# Nanobody edits against Bacteroides ribose 5-phosphate isomerase A

Target, ribose 5-phosphate isomerase A from Bacteroides: MIKSDKLIANLEYLDNISNKREKKILAEKILPNVKDGDVIGVGSGTTSLIALQMINEKIQNENISIKVIPTSLEISFMCCSFGIPITNLTSNHPDWIFDGADEVDESLNLIKGRGGAMFKEKLLFHSTDKVFVLVDKSKLVKKLCSNFPIPVEIFPNSVVYVEEQLKNLGAYKQLLRNGKGKDGPTITENGNLIIDAWFDNITENLEKDIKLITGVIESGLFLNYKFDLLLP

Starting nanobody binder, numbered sequentially along the chain: QVQLQESGGGLVQAGGSLRLSCAASGSIGSIYYWGWYRQAPGKQRELVAAIFSSGTTLYANSVKGRFTISRDNAANTVYLQMNSLKPEDTAVYYCNVKAEASYSLVASYWGQGTQVTVSS

Computed backbone of the complex, before any changes:
């Protein structure tokens, strides 16, 4: 196992995390779920990173072993730096998972995928009954798409077609997500593009209708999923 | 097929107490979530309190310390104990239930509401 205080584990990144205290409080609420032999699905983003760090402290102190199913290279590299074995859905099912969200409405519907990991995040949500969603109060909204669009991961050579289909479903604004620190659009870890799409009305079928568009890989819209919601 | 029966509303003086009940019946799957919501005249419906099958509870800041959600799994019933009531608590209170429907998904059901009126 690579033990790394080097390039693949950027602890400076953890020092720049906003709302760090609230995220630590959230992480403390899931620590009791960590048991020897667990396979844990770990979402992407800063809340998940802090929670993973605290889980690592617990397993070292209590001399217990876990495996992680990561949703991104970010989580994979953090696991490598901690010496935590990673696995996948080919060989293991998660005993439980945790993740953050970008928005949670009062009916417990979600927007996720601001970090571009929505396909693996949604795959994990489908893989087990034991799902925890960790958010601070800034993520609570009356109506989805209040603060963030619905991200839609798409096959690269489908942009014009998918844009037209999303418009037909009621998207009133769309942006192809731009890359930072590179030329051209954001490329997901799956080699795909992201369209960020805004909707005024989130119908009960919208998630399914978006998924059915040829060229769509997955969306960040999560309607009627089972999870426990945790707040600080 | 699924029916939610709310009860326990009424008129109460400020500082008083009420206990709301919501009983679920019919062909309902495993209940995962019980929520109490309220809607005052001219306002949007808002979450008041919720309890998950795990035992996790949520409360709106405006009711923390005054309201308590609890459930009786054998009776398929959720309760909202409302203490130290204020005129601003006046609203129609609705029960929401989410039950397991299919793999990883839930179905959501709503009651017709019960009126709570708090006089000054």
């Amino acid at each position: 196992m690579i033990k790394s205080d080097k390039l693949i584990a950027n602890l400076e990144y953890l020092d720049n995390i906003s709302n760090k205290r609230e995220k630590k409080i959230l992480a403390e609420k899931i620590l009791p779920n960590v048991k020897d032999g667990d396979v844990i699905g770990v979402g992407s983003g800063t809340t998940s990173l802090i929670a993973l760090q605290m889980i690592n402290e617990k397993i070292q102190n209590e001399n217990i072993s876990i495996k992680v199913i990561p949703t991104s290279l970010e989580i994979s590299f953090m696991c490598c730096s901690f010496g935590i074995p990673i696995t996948n859905l080919t060989s293991n099912h998660p005993d439980w998972i945790f993740d953050g969200a970008d928005e949670v409405d009062e009916s417990l519907n979600l927007i996720k995928g601001r970090g571009g990991a929505m396909f693996k995040e949604k795959l994990l949500f489908h893989s087990t009954d034991k799902v925890f969603v960790l958010v601070d109060k800034s993520k609570l909204v009356k109506k989805l798409c209040s603060n963030f669009p619905i991200p839609v991961e798409i096959f690269p050579n489908s942009v014009v077609y998918v844009e037209e289909q999303l418009k037909n479903l009621g998207a009133y604004k769309q942006l192809l997500r731009n890359g930072k620190g590179k030329d051209g659009p954001t490329i997901t870890e799956n080699g795909n593009l992201i369209i960020d799409a805004w909707f005024d009305n989130i119908t009960e079928n919208l998630e399914k209708d978006i998924k059915l568009i040829t060229g769509v890989i997955e969306s960040g819209l999560f309607l009627n999923y089972k999870f426990d919601l945790l707040l600080p | 097929q699924v029916q939610l029966q709310e009860s326990g509303g009424g008129l109460v003086q400020a500082g008083g107490s009420l206990r709301l009940s919501c009983a679920a019946s019919g062909s309902i799957g495993s209940i995962y979530y019980w929520g109490w919501y309220r809607q005052a005249p001219g306002k949007q419906r808002e979450l008041v309190a919720a309890i998950f099958s795990s035992g996790t509870t949520l409360y709106a800041n405006s009711v923390k310390g005054r309201f308590t959600i609890s459930r009786d799994n054998a009776a398929n019933t959720v309760y909202l104990q409302m203490n130290s009531l204020k005129p601003e608590d006046t609203a129609v209170y609705y029960c929401n239930v989410k039950a397991e429907a299919s793999y990883s998904l839930v179905a959501s059901y709503w009651g017709q509401g019960t009126q709570v009126t708090v006089s000054s």

All structures and binding effects here are predicted, not measured, and could be mistaken.

## 1. F52N/L105I

Q: Does F52N/L105I make the binder less effective at binding the target?

A: Yes, it is predicted to be far less effective. In the parent sequence, F52 in CDR2 rests on target L108, D228 and L229, while L105 in CDR3 lies against target Y225. The mutant cannot be placed reliably on the target. Small, polar asparagine may be a poor partner for the target's leucines, but the two edits cannot be separated here.

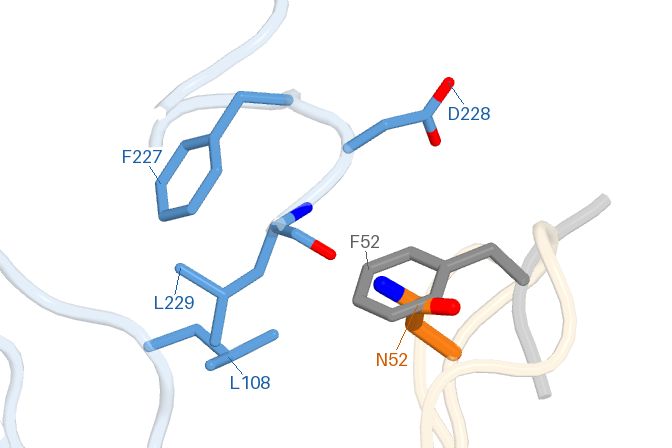
F52N beside target L108, F227, D228 and L229, with the old side chain gray, the new one orange and target residues blue. Dashes in these pictures mark polar contacts in a single prediction; the text counts only contacts that most of the models share.

## 2. T56Q/L58Q

Q: Would T56Q/L58Q be preferred over the parent sequence for engaging the target?

A: No, the parent sequence is predicted to bind far better. These CDR2 positions cover a hydrophobic stretch, with T56 on target L230 and L58 on target L229 and L231. The mutant has no dependable binding mode, plausibly because glutamine's amide finds little to hydrogen-bond with among leucine side chains.

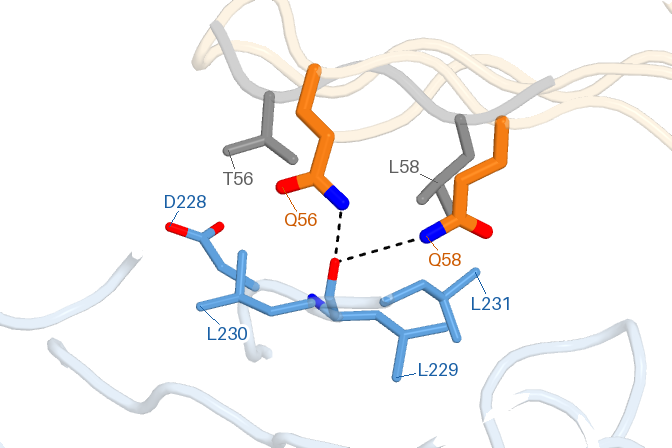
T56Q and L58Q with target D228, L229, L230 and L231.

## 3. T56I/L105I

Q: Could T56I/L105I boost the binder's affinity for the target?

A: No, it is expected to reduce binding sharply. Isoleucine looks reasonable against both target L230 and target Y225, the partners of binder T56 and L105. Yet no convincing complex emerges, so there are no new contacts to explain the loss. Hydrophobic character alone does not guarantee a fit.

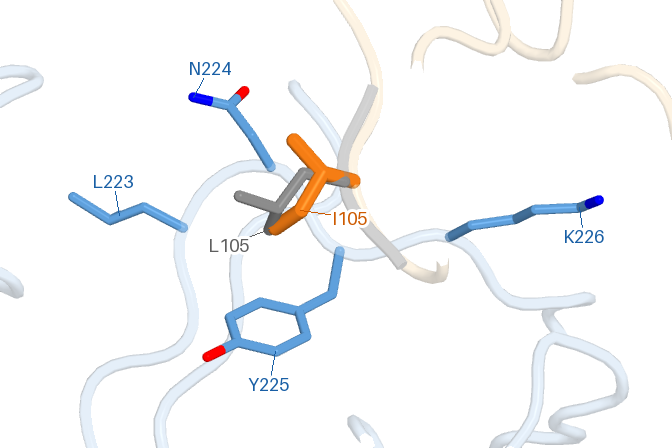
L105I with target L223, N224, Y225 and K226.

## 4. Y32Q/L58E

Q: Does Y32Q/L58E weaken the binder's hold on the target?

A: Yes, the predicted hold is far weaker. Y32 in CDR1 lies against target K226 and F227 and hydrogen-bonds to the F227 backbone. The mutant gives up that ring and also puts a charge where binder L58 meets target L229 and L231. Its placement is uncertain, and either edit could be responsible.

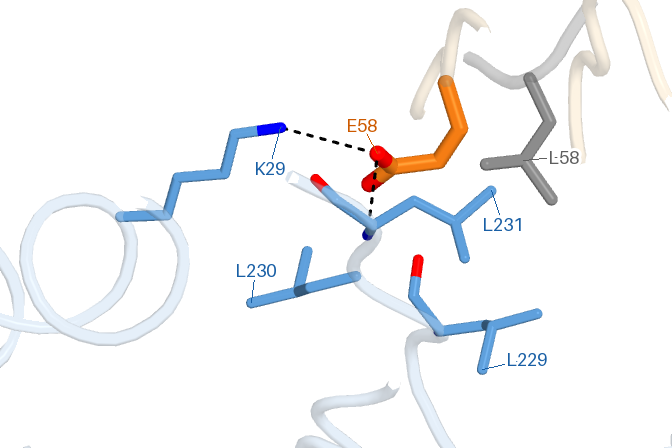
L58E with target K29, L229, L230 and L231.

## 5. Y103R

Q: Would Y103R be favored over the parent sequence?

A: Yes, it is predicted to bind better. Y103 in CDR3 leans on the target's helical H126 and hydrogen-bonds to its backbone. Arginine only brushes target H126, S127, T128 and D129, so direct contacts do not explain the gain. Its positive charge may suit the neighborhood of acidic D129. Y103R joins the parent sequence.

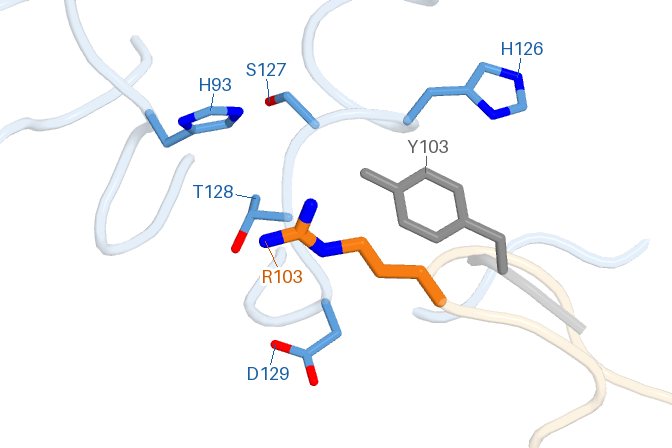
Y103R with target H93, H126, S127, T128 and D129.

## 6. L105I

Q: Could L105I on its own strengthen binding?

A: No, predicted binding stays about level, and L105 remains. Isoleucine rests on target Y225 just as leucine does, although binder framework residue Y37 stops packing against target E106. This tolerance suggests that F52N and T56I are the more damaging edits in mutants 1 and 3, with the caution that those mutants lack R103.

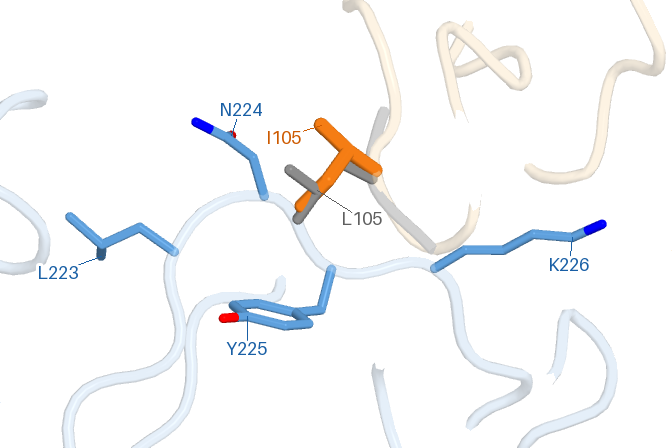
L105I beside target L223, N224, Y225 and K226.

## 7. F52L/S53N

Q: Does F52L/S53N leave the binder less effective?

A: No, it is predicted to be more effective. L52 keeps phenylalanine's hydrophobic contacts with target L108 and L229 but leaves D228. Where S53 has no steady partner, N53 hydrogen-bonds to target D228, a role that binder S54 gives up.

Elsewhere, binder Y33 gains a hydrogen bond to the target E106 backbone, and binder Y37 and K98 make new contacts with target S107. Binder Y37 and L47 each lose a contact with E106. The pair may sort CDR2's chemistry more neatly, with leucine facing leucines and an amide facing the acid. Neither edit can be credited alone, and both are carried forward.

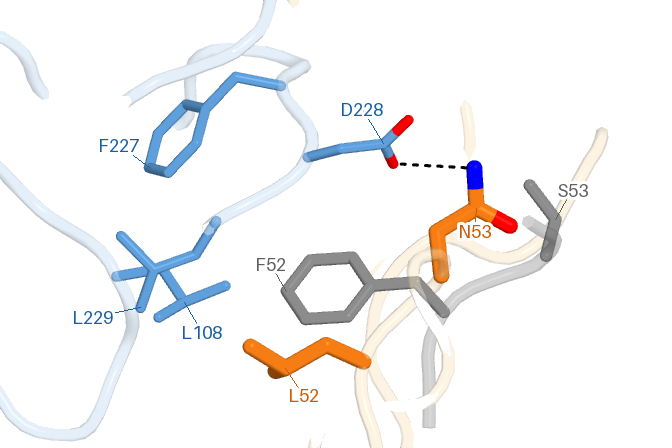
F52L and S53N with target L108, F227, D228 and L229.

## 8. R103L

Q: Would R103L engage the target better than the parent sequence does?

A: No, the parent sequence is far ahead in predicted binding. Binder R103 now hydrogen-bonds through its backbone to target K226, whereas L103 merely grazes target H126 and D129. Binder Y37, N53 and K98 lose hydrogen bonds to target S107, D228 and N224 respectively, and new contacts from binder T56 and L58 to target L229 do not compensate. Leucine has the same backbone atoms, so arginine's side chain may help position the loop.

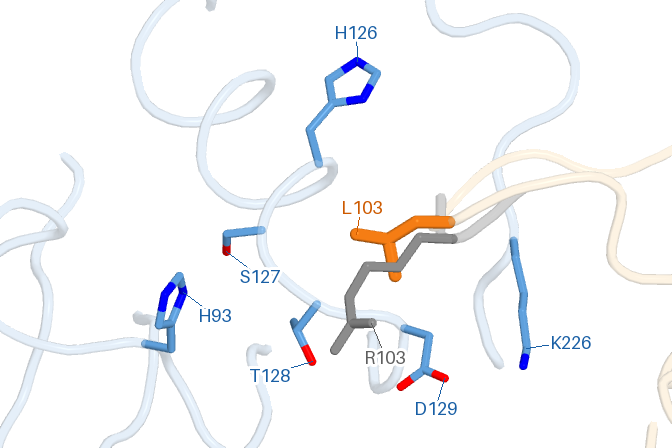
R103L with target H93, H126, S127, T128, D129 and K226.

## 9. N53S/R103I

Q: Could N53S/R103I raise affinity for the target?

A: No, it is expected to lower affinity greatly. The shorter S53 hardly reaches target D228, and the hydrogen bond disappears. I103 settles on target T128 without the backbone bond to K226. Either loss could matter, though the result echoes the previous aliphatic replacement of R103.

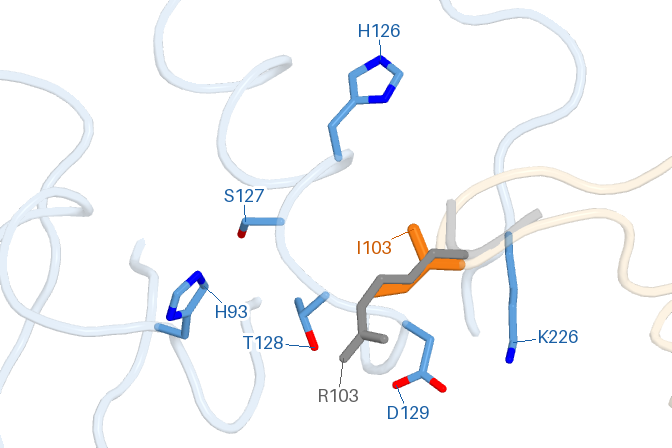
R103I with target H93, H126, S127, T128, D129 and K226.

## 10. Y33R

Q: Does Y33R make the binder less effective?

A: Yes, far less effective in the prediction. At this CDR1 position, arginine repeats tyrosine's hydrogen bond to the target E106 backbone and its contact with target L108. Only the packing of binder E100 on target K226 goes, which hardly explains so large a drop. Holding a charge against hydrophobic L108 may be costly.

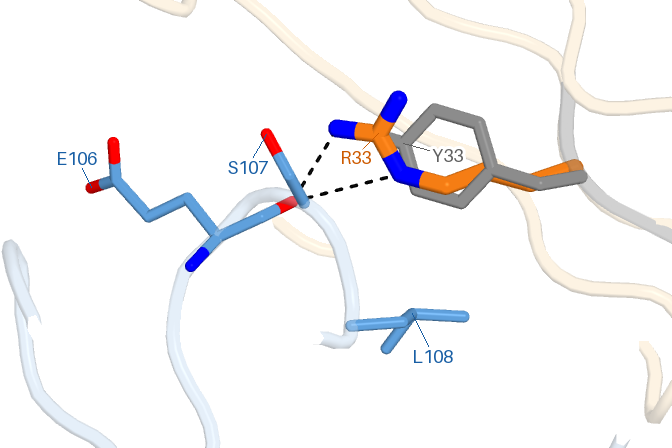
Y33R with target E106, S107 and L108.

## 11. S54L

Q: Would S54L be preferred over the parent sequence?

A: Yes, it is modelled to bind better. S54 in CDR2 currently hydrogen-bonds to the target L229 backbone, and leucine trades that bond for packing against target D228. Covering more of this strand may be worth more than a small polar contact that water could also supply. S54L is kept.

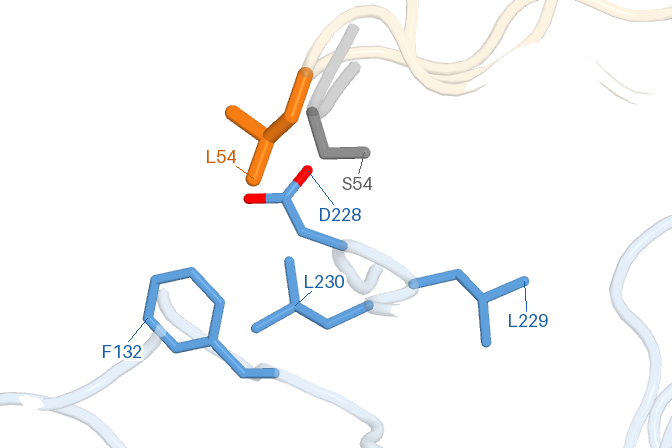
S54L with target F132, D228, L229 and L230.

## 12. Y32N

Q: Could Y32N tighten binding to the target?

A: No, it is predicted to reduce binding. Tyrosine spreads over target K226 and F227, while asparagine only skims target F227 and D228. Binder R103 also loses its backbone bond to K226. The broad ring seems to provide a surface that a small amide cannot, in keeping with mutant 4.

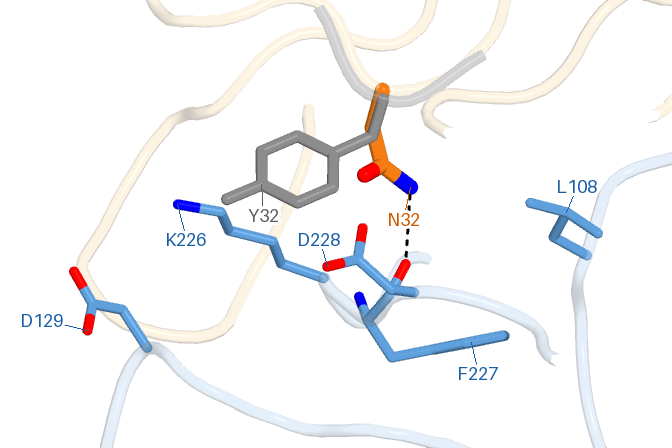
Y32N with target L108, D129, K226, F227 and D228.

## 13. N53Y/R103W

Q: Does N53Y/R103W impair binding?

A: Yes, predicted binding is far poorer. In the parent sequence, N53 hydrogen-bonds to target D228, and R103 lies along target T128 and D129 while its backbone bonds to K226. With large rings at both positions, no trustworthy complex forms. Crowding or the loss of polar interactions could be the cause, and neither edit is isolated.

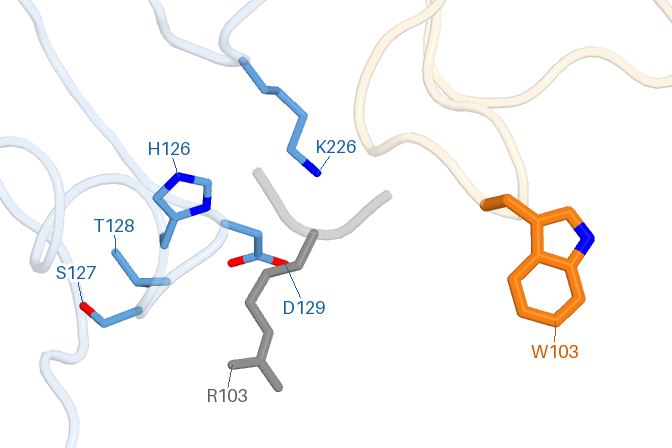
R103W, with the mutant overlaid on the parent sequence's pose, beside target H126, S127, T128, D129 and K226.

## 14. L54K

Q: Would L54K be a better choice than the parent sequence?

A: No, the parent sequence is computed to bind far better. Lysine packs against target D228 as leucine does, but forms no salt bridge, and binder K98 loses its hydrogen bond to target N224. These contacts explain little of the drop. Lysine may pay to shed water without finding the geometry for a charge pair.

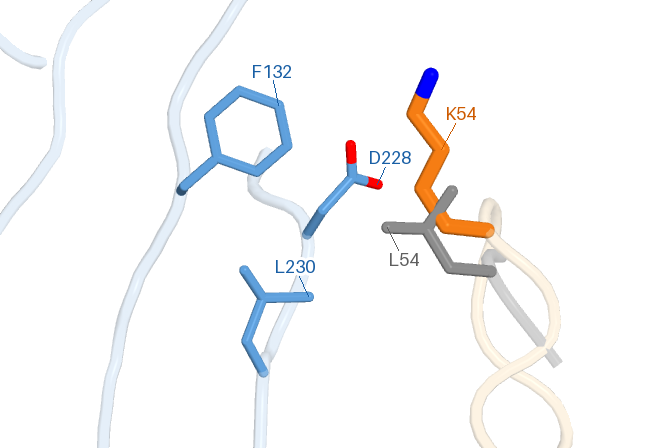
L54K with target F132, D228 and L230.

## 15. Y33M/L105Y

Q: Could Y33M/L105Y boost affinity for the target?

A: Yes, it is expected to boost binding. M33 keeps tyrosine's contact with target L108 but lets go of E106 and S107. Y105 retains leucine's packing on target Y225, adds a hydrogen bond to it, and reaches target H126.

In the binder framework, Y37 and L47 regain hydrogen bonds to target E106, and E46 forms a salt bridge with target K142. Binder Y37 and K98 lose hydrogen bonds to target S107, and binder L52 leaves target L108. The larger ring at 105 is a plausible contributor, but the gain belongs to the pair, and both edits are kept.

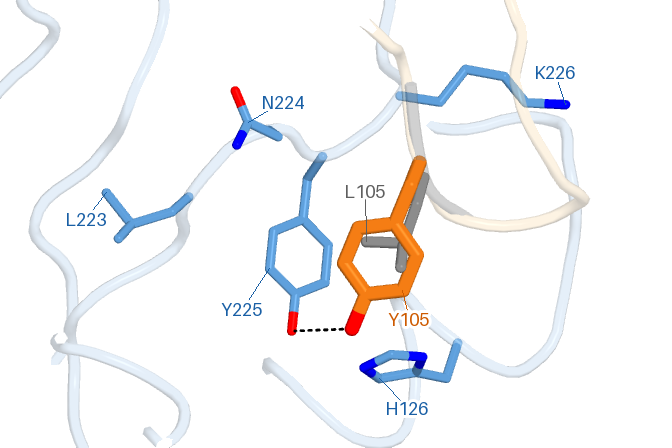
L105Y with target H126, L223, N224, Y225 and K226.

## What the target asks of a binder

The best design is mutant 15, which carries Y33M/F52L/S53N/S54L/Y103R/L105Y. It is predicted to bind far better than the starting nanobody, through a confidently modelled interface.

Its sequence: QVQLQESGGGLVQAGGSLRLSCAASGSIGSIYMWGWYRQAPGKQRELVAAILNLGTTLYANSVKGRFTISRDNAANTVYLQMNSLKPEDTAVYYCNVKAEASRSYVASYWGQGTQVTVSS

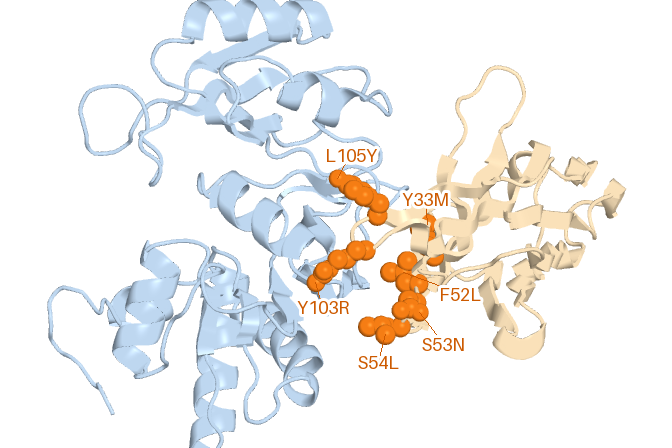
The whole final complex, with the target pale blue, the binder pale orange and side chains that differ from the start shown as orange spheres.

The predictions favor a CDR3 that runs along the target's N224–K226 loop. Binder S104 and V106 pair backbone to backbone with target K226 and N224, and binder E100 forms a salt bridge with K226. Arginine is the preferred residue among those tried at binder position 103, near target S127–D129. Position 105 accepts leucine or isoleucine against target Y225, and tyrosine there, together with M33, does better.

Along the target's D228–L231 stretch, the predictions favor a largely hydrophobic CDR2, with leucines at binder positions 52, 54 and 58 and asparagine at 53 to hydrogen-bond with target D228. In CDR1, they favor an aromatic ring at 32 over target K226 and F227, and an uncharged, hydrophobic side chain at 33 against target L108. Binder framework residues Y37, E46 and L47 complete the interface at target E106 and K142.

The clearest things to avoid are positive charge at binder positions 33 and 54, a small amide at 32, and leucine at 103. Polar replacements at 52 and 58, changes to T56, serine or tyrosine at 53, and isoleucine or tryptophan at 103 also look unfavorable, though that evidence comes only from paired edits.